# Minibinder design against a Pyrodictiaceae DNA polymerase beta domain

This site posed a problem of mixed chemistry: hydrophobic side chains on the target's helices lay beside acidic residues and exposed backbone. A binder had to cover the former without leaving the latter poorly solvated. The target was a DNA polymerase beta domain protein region from Pyrodictiaceae, and the binder was an 81-residue helical miniprotein. All structures and outcomes here were computed, and remain unverified by experiment.

Target sequence: MVDKIDVLMAKWFYELRDTWREAARIVARAAKRLYPDARVYLIGSVAEGTFTATSDLDILVVLPRDPDPRERLEAKTRILLTAFDEGLPLHYPVDLHVVGPKGFERYKRHAKRMIPLDH

Starting binder: MDFSEELIKEVERIKEKAKKSKNPKRKKLIKLLDEILELVREINEIHEKGTKSNSPYDKFYKKKEKRALRKLEAIEFALNQ

Predicted structure:
């Protein structure tokens, strides 16, 4: 069991290190297909180059208007399920942050790095 | 000790709902639920080894559980559409 957890942690770290660019591309493409006016950014420890085995791939999706909680959950759900259909592994450690203009301002003030994924 | 028993029950509840659903994606959603069950059982197995210590692996377990819960939330939302 201890041996198994060490192997899993190493597997997750190297998977993230080796595949995060393709995973981010899949998610961003799903987001843009579903919400053409959205802006999409990579944020968090992967964007900063400081990720560990426990890090998420943090993707920020900025809708043109502020979503209410139902709209936010709907967007996360649609994007996630579409990403799975397009090849994102189910176990992949993605964390979707869906916001509108007000939420985007908060992220801009606090994020160390935001890398555009939507061109 | 068995944090995942409630989660397993919730996944199975949603799976039974999906089996009775007319949602055109129900078969895909059921497959995702089965994959979540496999992940949750793996988490259970590992978590039992680590729950009695302030292990550096506690964060890893919590992350896997949180990820499973997020996926479960998405699946249930999709079924309700």

Each mutant was made from the template, the best design so far, and compared with it. Edited residues always belong to the binder.

## 1. A78→L

A78, on helix 3, grazed target T77 and L81. The binder bearing A78→L was predicted to underperform the template badly. No reliable pose emerged, perhaps because leucine needed more room than this spot offered.

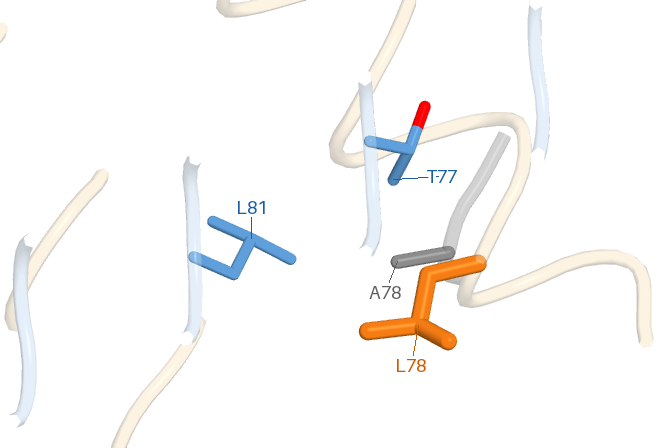
A78→L beside target T77 and L81, with the old side chain gray, the new one orange and target residues blue. Here and below, any dashes link polar atoms that lie close in one sampled model; the description keeps to bonds found in a majority of the models.

## 2. E35→A and E42→Y

On helix 2, E35 rested on target L90 and E42 brushed target L8. All told, this mutant was expected to bind far more weakly. The model could not place it confidently, and neither edit could be blamed alone.

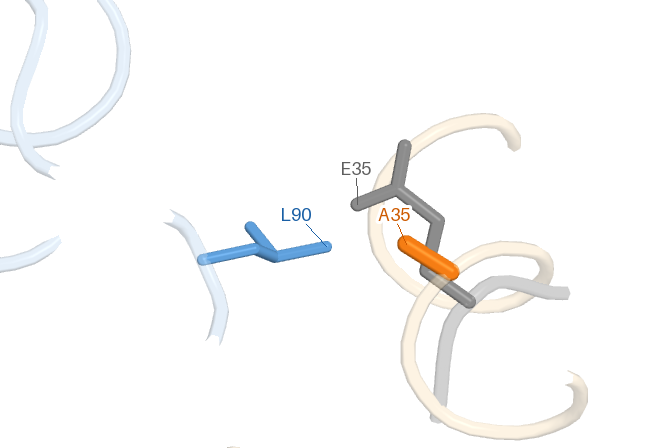
E35→A beside target L90.

## 3. E35→Q and R67→I

E35 lay against target L90. R67, on helix 3, formed a salt bridge with target D56, hydrogen-bonded to the S55 backbone and touched P93. The pair was predicted to enhance affinity and became the template.

Q35 kept L90, while I67 retained only P93. Binder L39 gained target W12, and binder K71 gained target L80 and a hydrogen bond to the Y92 backbone. Shedding charge near hydrophobic residues may have helped, though the edits' shares were unresolved.

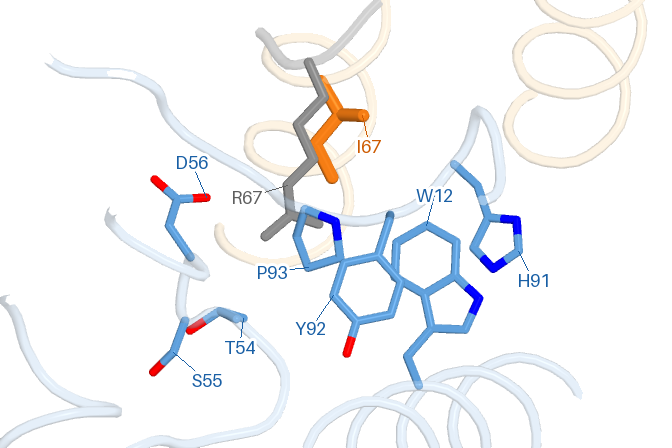
R67→I near target S55, D56 and P93.

## 4. L32→H and R70→I

L32, on helix 2, packed against target F84, and binder R70, on helix 3, paired with target D56 and D95. The mutant fell far below the template in the predictions. It had no dependable pose, leaving open whether the more polar histidine or the branched isoleucine was responsible.

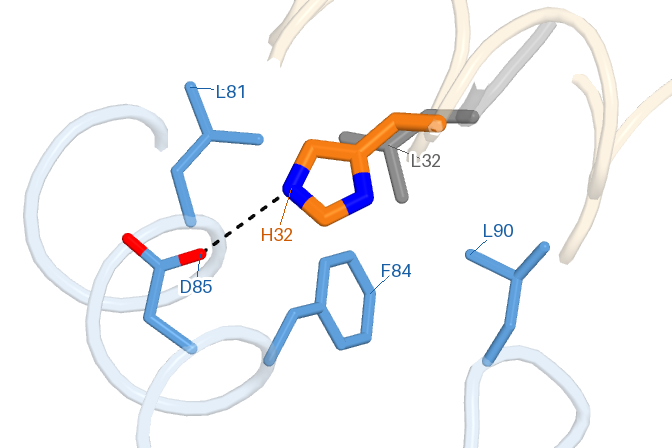
L32→H near target F84, D85 and L90.

## 5. L39→Q and Y57→W

L39, on helix 2, touched target W12. Y57, on helix 3, covered target I5, D6 and M9 and hydrogen-bonded to D6. Together, the edits weakened predicted binding.

Q39 only skimmed target H91, and W57 kept the packing without the hydrogen bond. Binder L32 and K71 also lost contacts. Either the lost cover on W12 or the missing hydroxyl could have mattered.

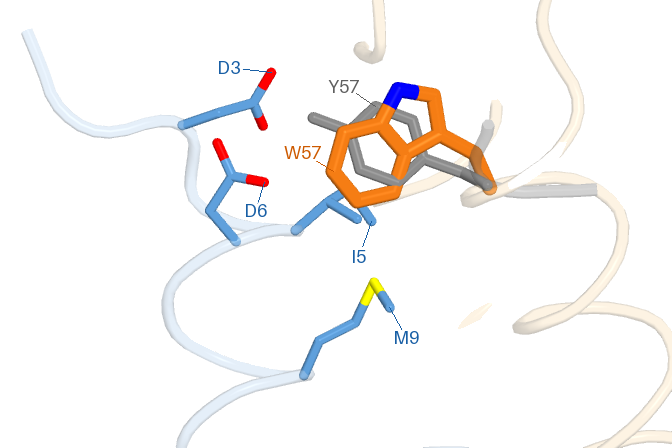
Y57→W near target I5, D6 and M9.

## 6. L32→I and E42→Q

L32 sat against target F84, while E42 lightly touched target L8. The model marked this pair as sharply affinity-lowering. Although both edits were conservative, no convincing pose remained to explain why.

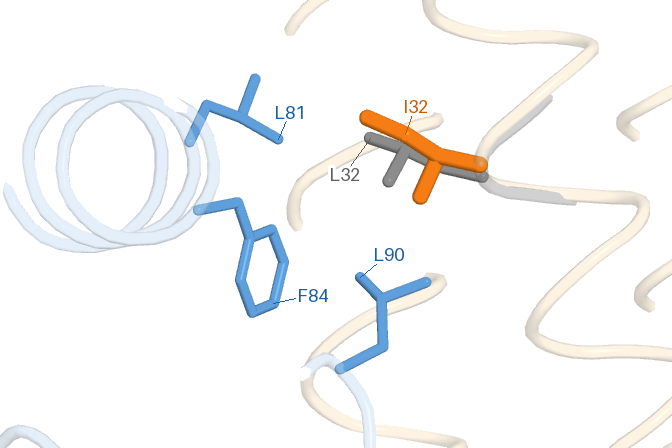
L32→I near target L81, F84 and L90.

## 7. L32→Y

Leucine's partner here was target F84. The binder bearing L32→Y was predicted to perform like the template, which was retained.

Y32 spread over target L81, F84 and L90 and hydrogen-bonded to the side chain and backbone of D85, but binder K71 lost its packing on L90. That loss, or the cost of desolvating D85, may have offset the gains.

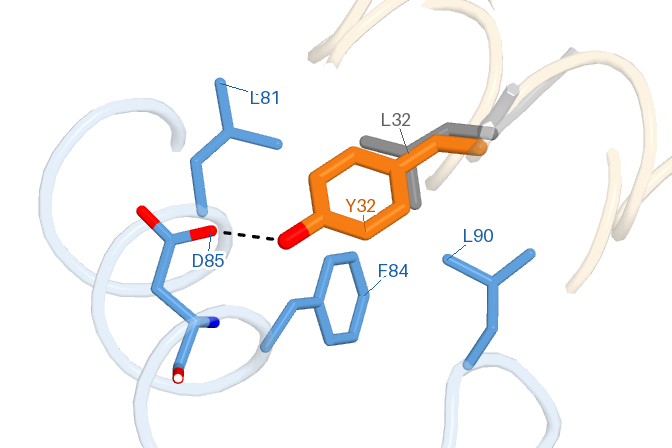
L32→Y near target L81, F84, D85 and L90.

## 8. Y57→D and F60→M

Y57 engaged target I5, D6 and M9, and its helix 3 neighbor F60 contacted target I5, L8, M9, W12 and T54. Overall, the mutant was expected to bind much more weakly. Its pose was uncertain. Removing both rings and putting an acid near target D6 were plausible causes.

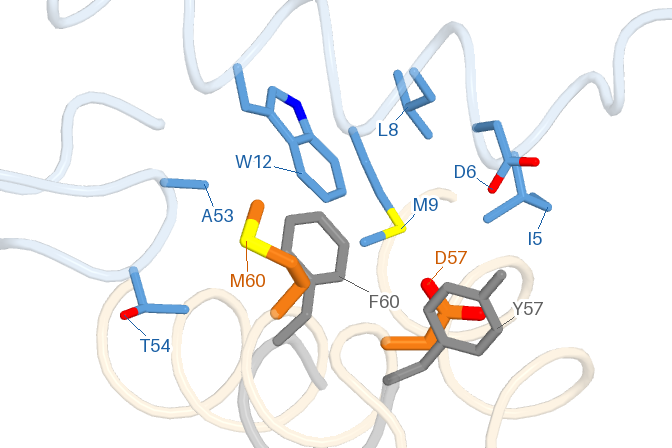
Y57→D and F60→M near target I5, D6, M9 and W12.

## 9. F60→I and A78→V

F60 lay in the hydrophobic patch around target M9 and W12, and A78 just reached target T77 and L81. The combination was predicted to lower affinity severely. No trustworthy pose was found. Both new residues were β-branched, which helices tend to disfavor, and valine may also have crowded position 78.

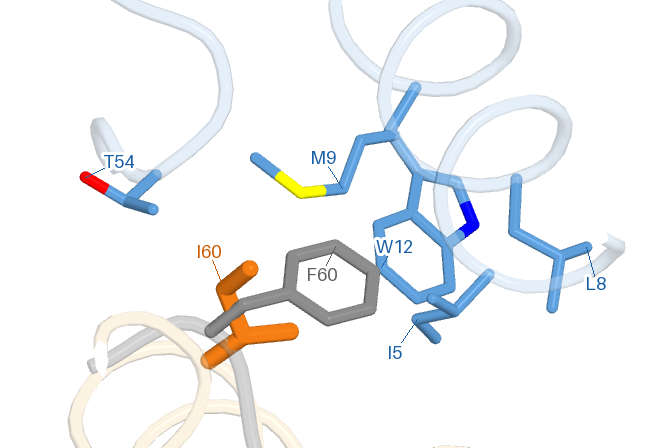
F60→I near target L8, M9 and W12.

## 10. Y57→F and F60→M

Y57 supplied the hydrogen bond to target D6, and F60 spanned the neighboring hydrophobic patch. This mutant underperformed the template in the model.

F57 held target I5 and M9 but lost D6, and M60 kept only M9 and W12. Binder I46 replaced L39 against W12. Thinner coverage probably contributed. Mutant 8 differed only at position 57 and fared worse, so phenylalanine appeared to suit it better than aspartate.

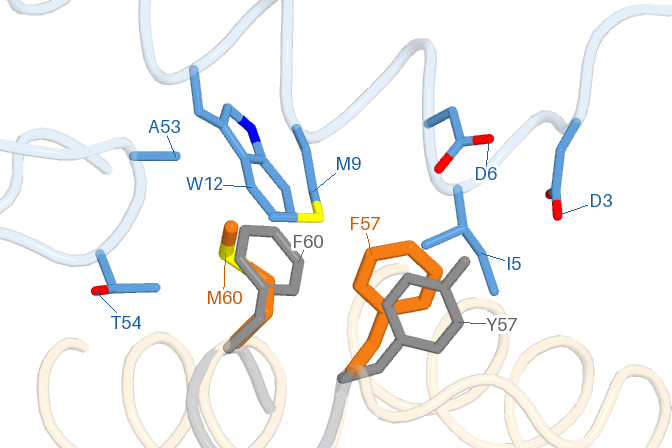
Y57→F and F60→M near target I5, D6, M9 and W12.

## 11. R70→S

Binder R70 made salt bridges to target D56 and D95. On balance, the R70→S mutant was predicted to bind more strongly, and it became the template.

S70 had no lasting target contact, while binder L29 gained target L81 and binder L32 gained target L90. The salt bridges may not have repaid the cost of ordering and desolvating arginine, and a small polar residue may have let the binder settle differently.

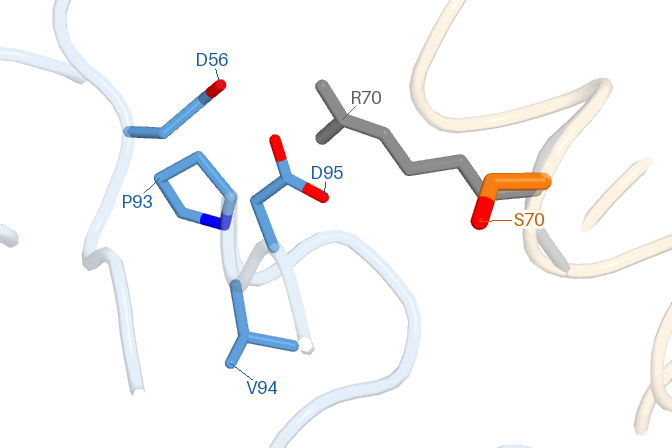
R70→S near target D56 and D95.

## 12. K64→R

K64, on helix 3, leaned on target W12. The edit was predicted to preserve affinity and was not kept. R64 stayed on W12, and binder Y57 gained packing against target D6. The long, positive side chains seemed interchangeable in this template.

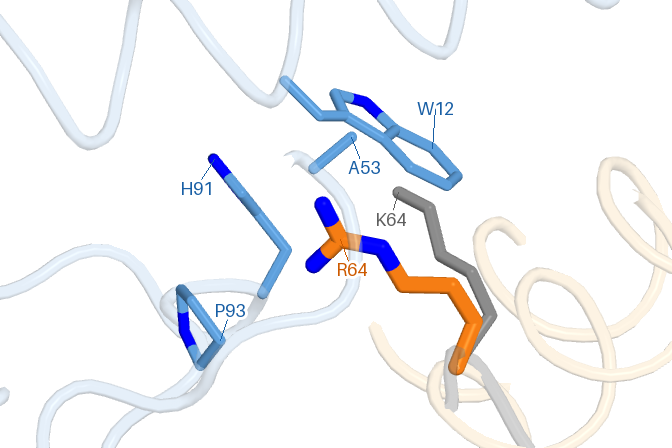
K64→R near target W12 and P93.

## 13. K63→E and E73→L

On helix 3, K63 touched target T54 and formed a salt bridge with D56, while binder E73 packed against target L73. The binder bearing both edits was predicted to trail the template by a wide margin.

E63 kept T54 but brought negative charge close to D56, a likely source of repulsion. The new leucine made no steady contact, and binder L29, L32 and Y61 lost packing, so charge may not have been the only cause.

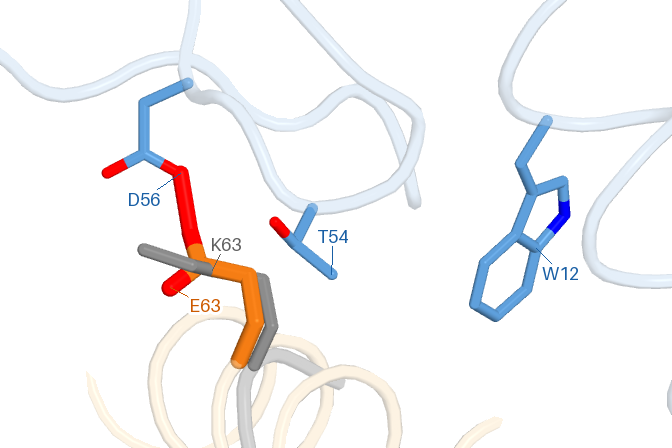
K63→E near target T54 and D56.

## 14. K28→L and E73→K

K28, on helix 2, paired with target D85, and binder E73 touched target L73. Taken together, the edits greatly weakened computed binding.

L28 lay against D85 without balancing its charge, K73 still touched target L73, and binder F60 lost target L8. The missing salt bridge was one candidate. However, both mutants lacking E73 fared badly, and its charge may have complemented nearby target R70.

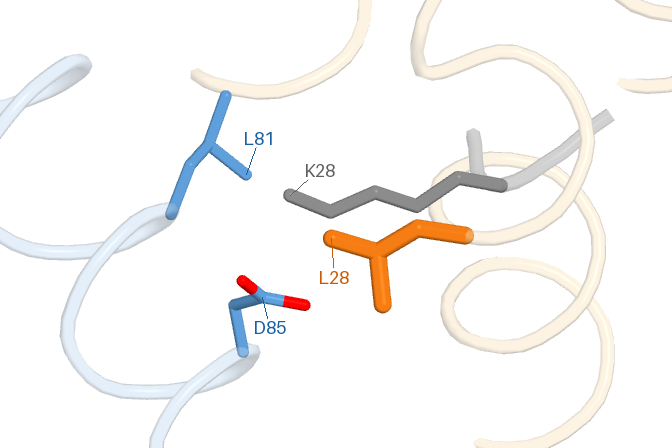
K28→L near target L81 and D85.

## 15. I36→L and K71→Y

I36, on helix 2, touched target L90. K71 lay across target L80, F84 and L90 and hydrogen-bonded to the backbone of L90 and Y92. The pair was modelled as affinity-enhancing and carried forward.

L36 kept L90. Y71 kept lysine's packing partners, with backbone hydrogen bonds now to Y92 and V94. Binder I67 gained target D56, while binder L29 lost L81. Tyrosine plausibly suited a hydrophobic pocket edged by backbone without burying a charge, though it was not tested alone.

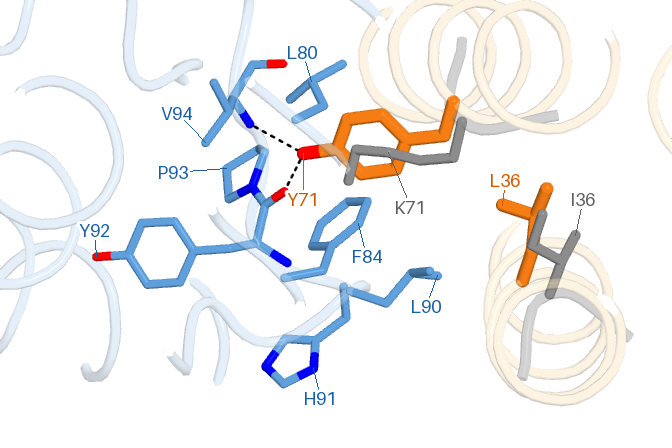
I36→L and K71→Y near target L80, F84, L90, Y92 and V94.

## 16. K63→R

In this template, K63 touched only target T54. The mutant was predicted to match the template, so lysine stayed. R63 traded packing for a hydrogen bond to the T54 backbone, apparently an even exchange that preserved positive charge near target D56.

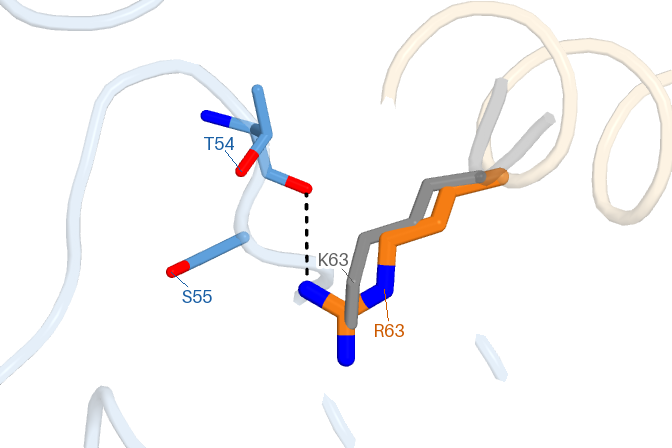
K63→R near target T54 and S55.

## 17. L36→W and K63→L

L36 rested on target L90, and K63 on target T54. All told, the mutant was expected to bind far more weakly.

W36 kept L90, and L63 spread across target T54, S55, D56 and P93. Binder I46 gained target L8, but binder L32, F60 and I67 lost contacts. Tryptophan's bulk may have shifted the binder, or leucine may have shielded D56 from water without offering a countercharge.

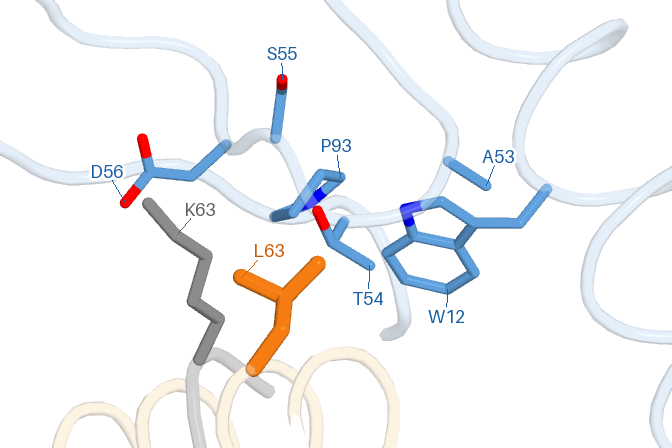
K63→L near target T54, S55, D56 and P93.

## 18. E42→I and K64→R

E42 now packed against target L8, and K64 against target W12. The pair was predicted to raise affinity and became the template.

I42 kept L8, R64 moved to target P93 and hydrogen-bonded to the S55 backbone, and binder I67 gained target V94. Isoleucine was a natural partner for L8, and K64→R alone had been neutral. That hinted at E42→I, although the template had since changed and arginine now sat differently.

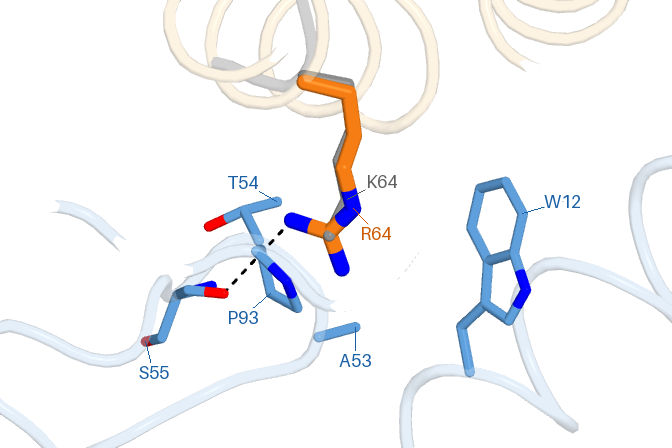
K64→R near target W12, S55 and P93.

## The final design and what the target wants

Mutant 18 was the best overall, with a confidently modelled interface and far better predicted binding than the start. It carried E35→Q, I36→L, E42→I, K64→R, R67→I, R70→S and K71→Y.

Final binder: MDFSEELIKEVERIKEKAKKSKNPKRKKLIKLLDQLLELVRIINEIHEKGTKSNSPYDKFYKKREKIALSYLEAIEFALNQ

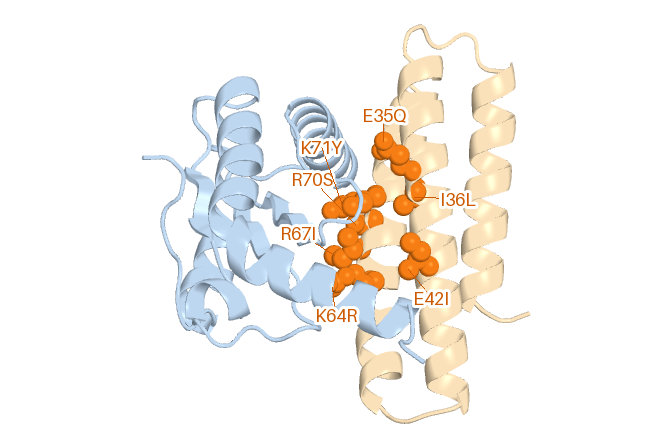
The final complex, with the target pale blue, the binder pale orange and side chains differing from the start as orange spheres.

The predictions favored hydrophobic cover on two target patches. Around target I5, L8, M9 and W12, the binder used L39, I42, I46, Y57 and F60, with the Y57 hydroxyl meeting target D6. Around target L80, F84 and L90, it used L32, L36, Y71 and a neutral Q35. Binder F77 and A74 covered the adjoining helix surface near target T77 but were never varied.

Along the target's loops, the favored design placed I67 on P93, R64 against the S55 backbone and a small polar residue at binder position 70. Lysine or arginine suited position 63, and the design retained K28 opposite target D85 and E73 against target L73.

The predictions argued against enlarging A78 and, less firmly because the edits came in pairs, against acids near target D6 or D56, replacing Y57 or F60, a polar residue at 39 and tryptophan at 36. Added contacts did not guarantee better predicted binding, and some salt bridges were dispensable.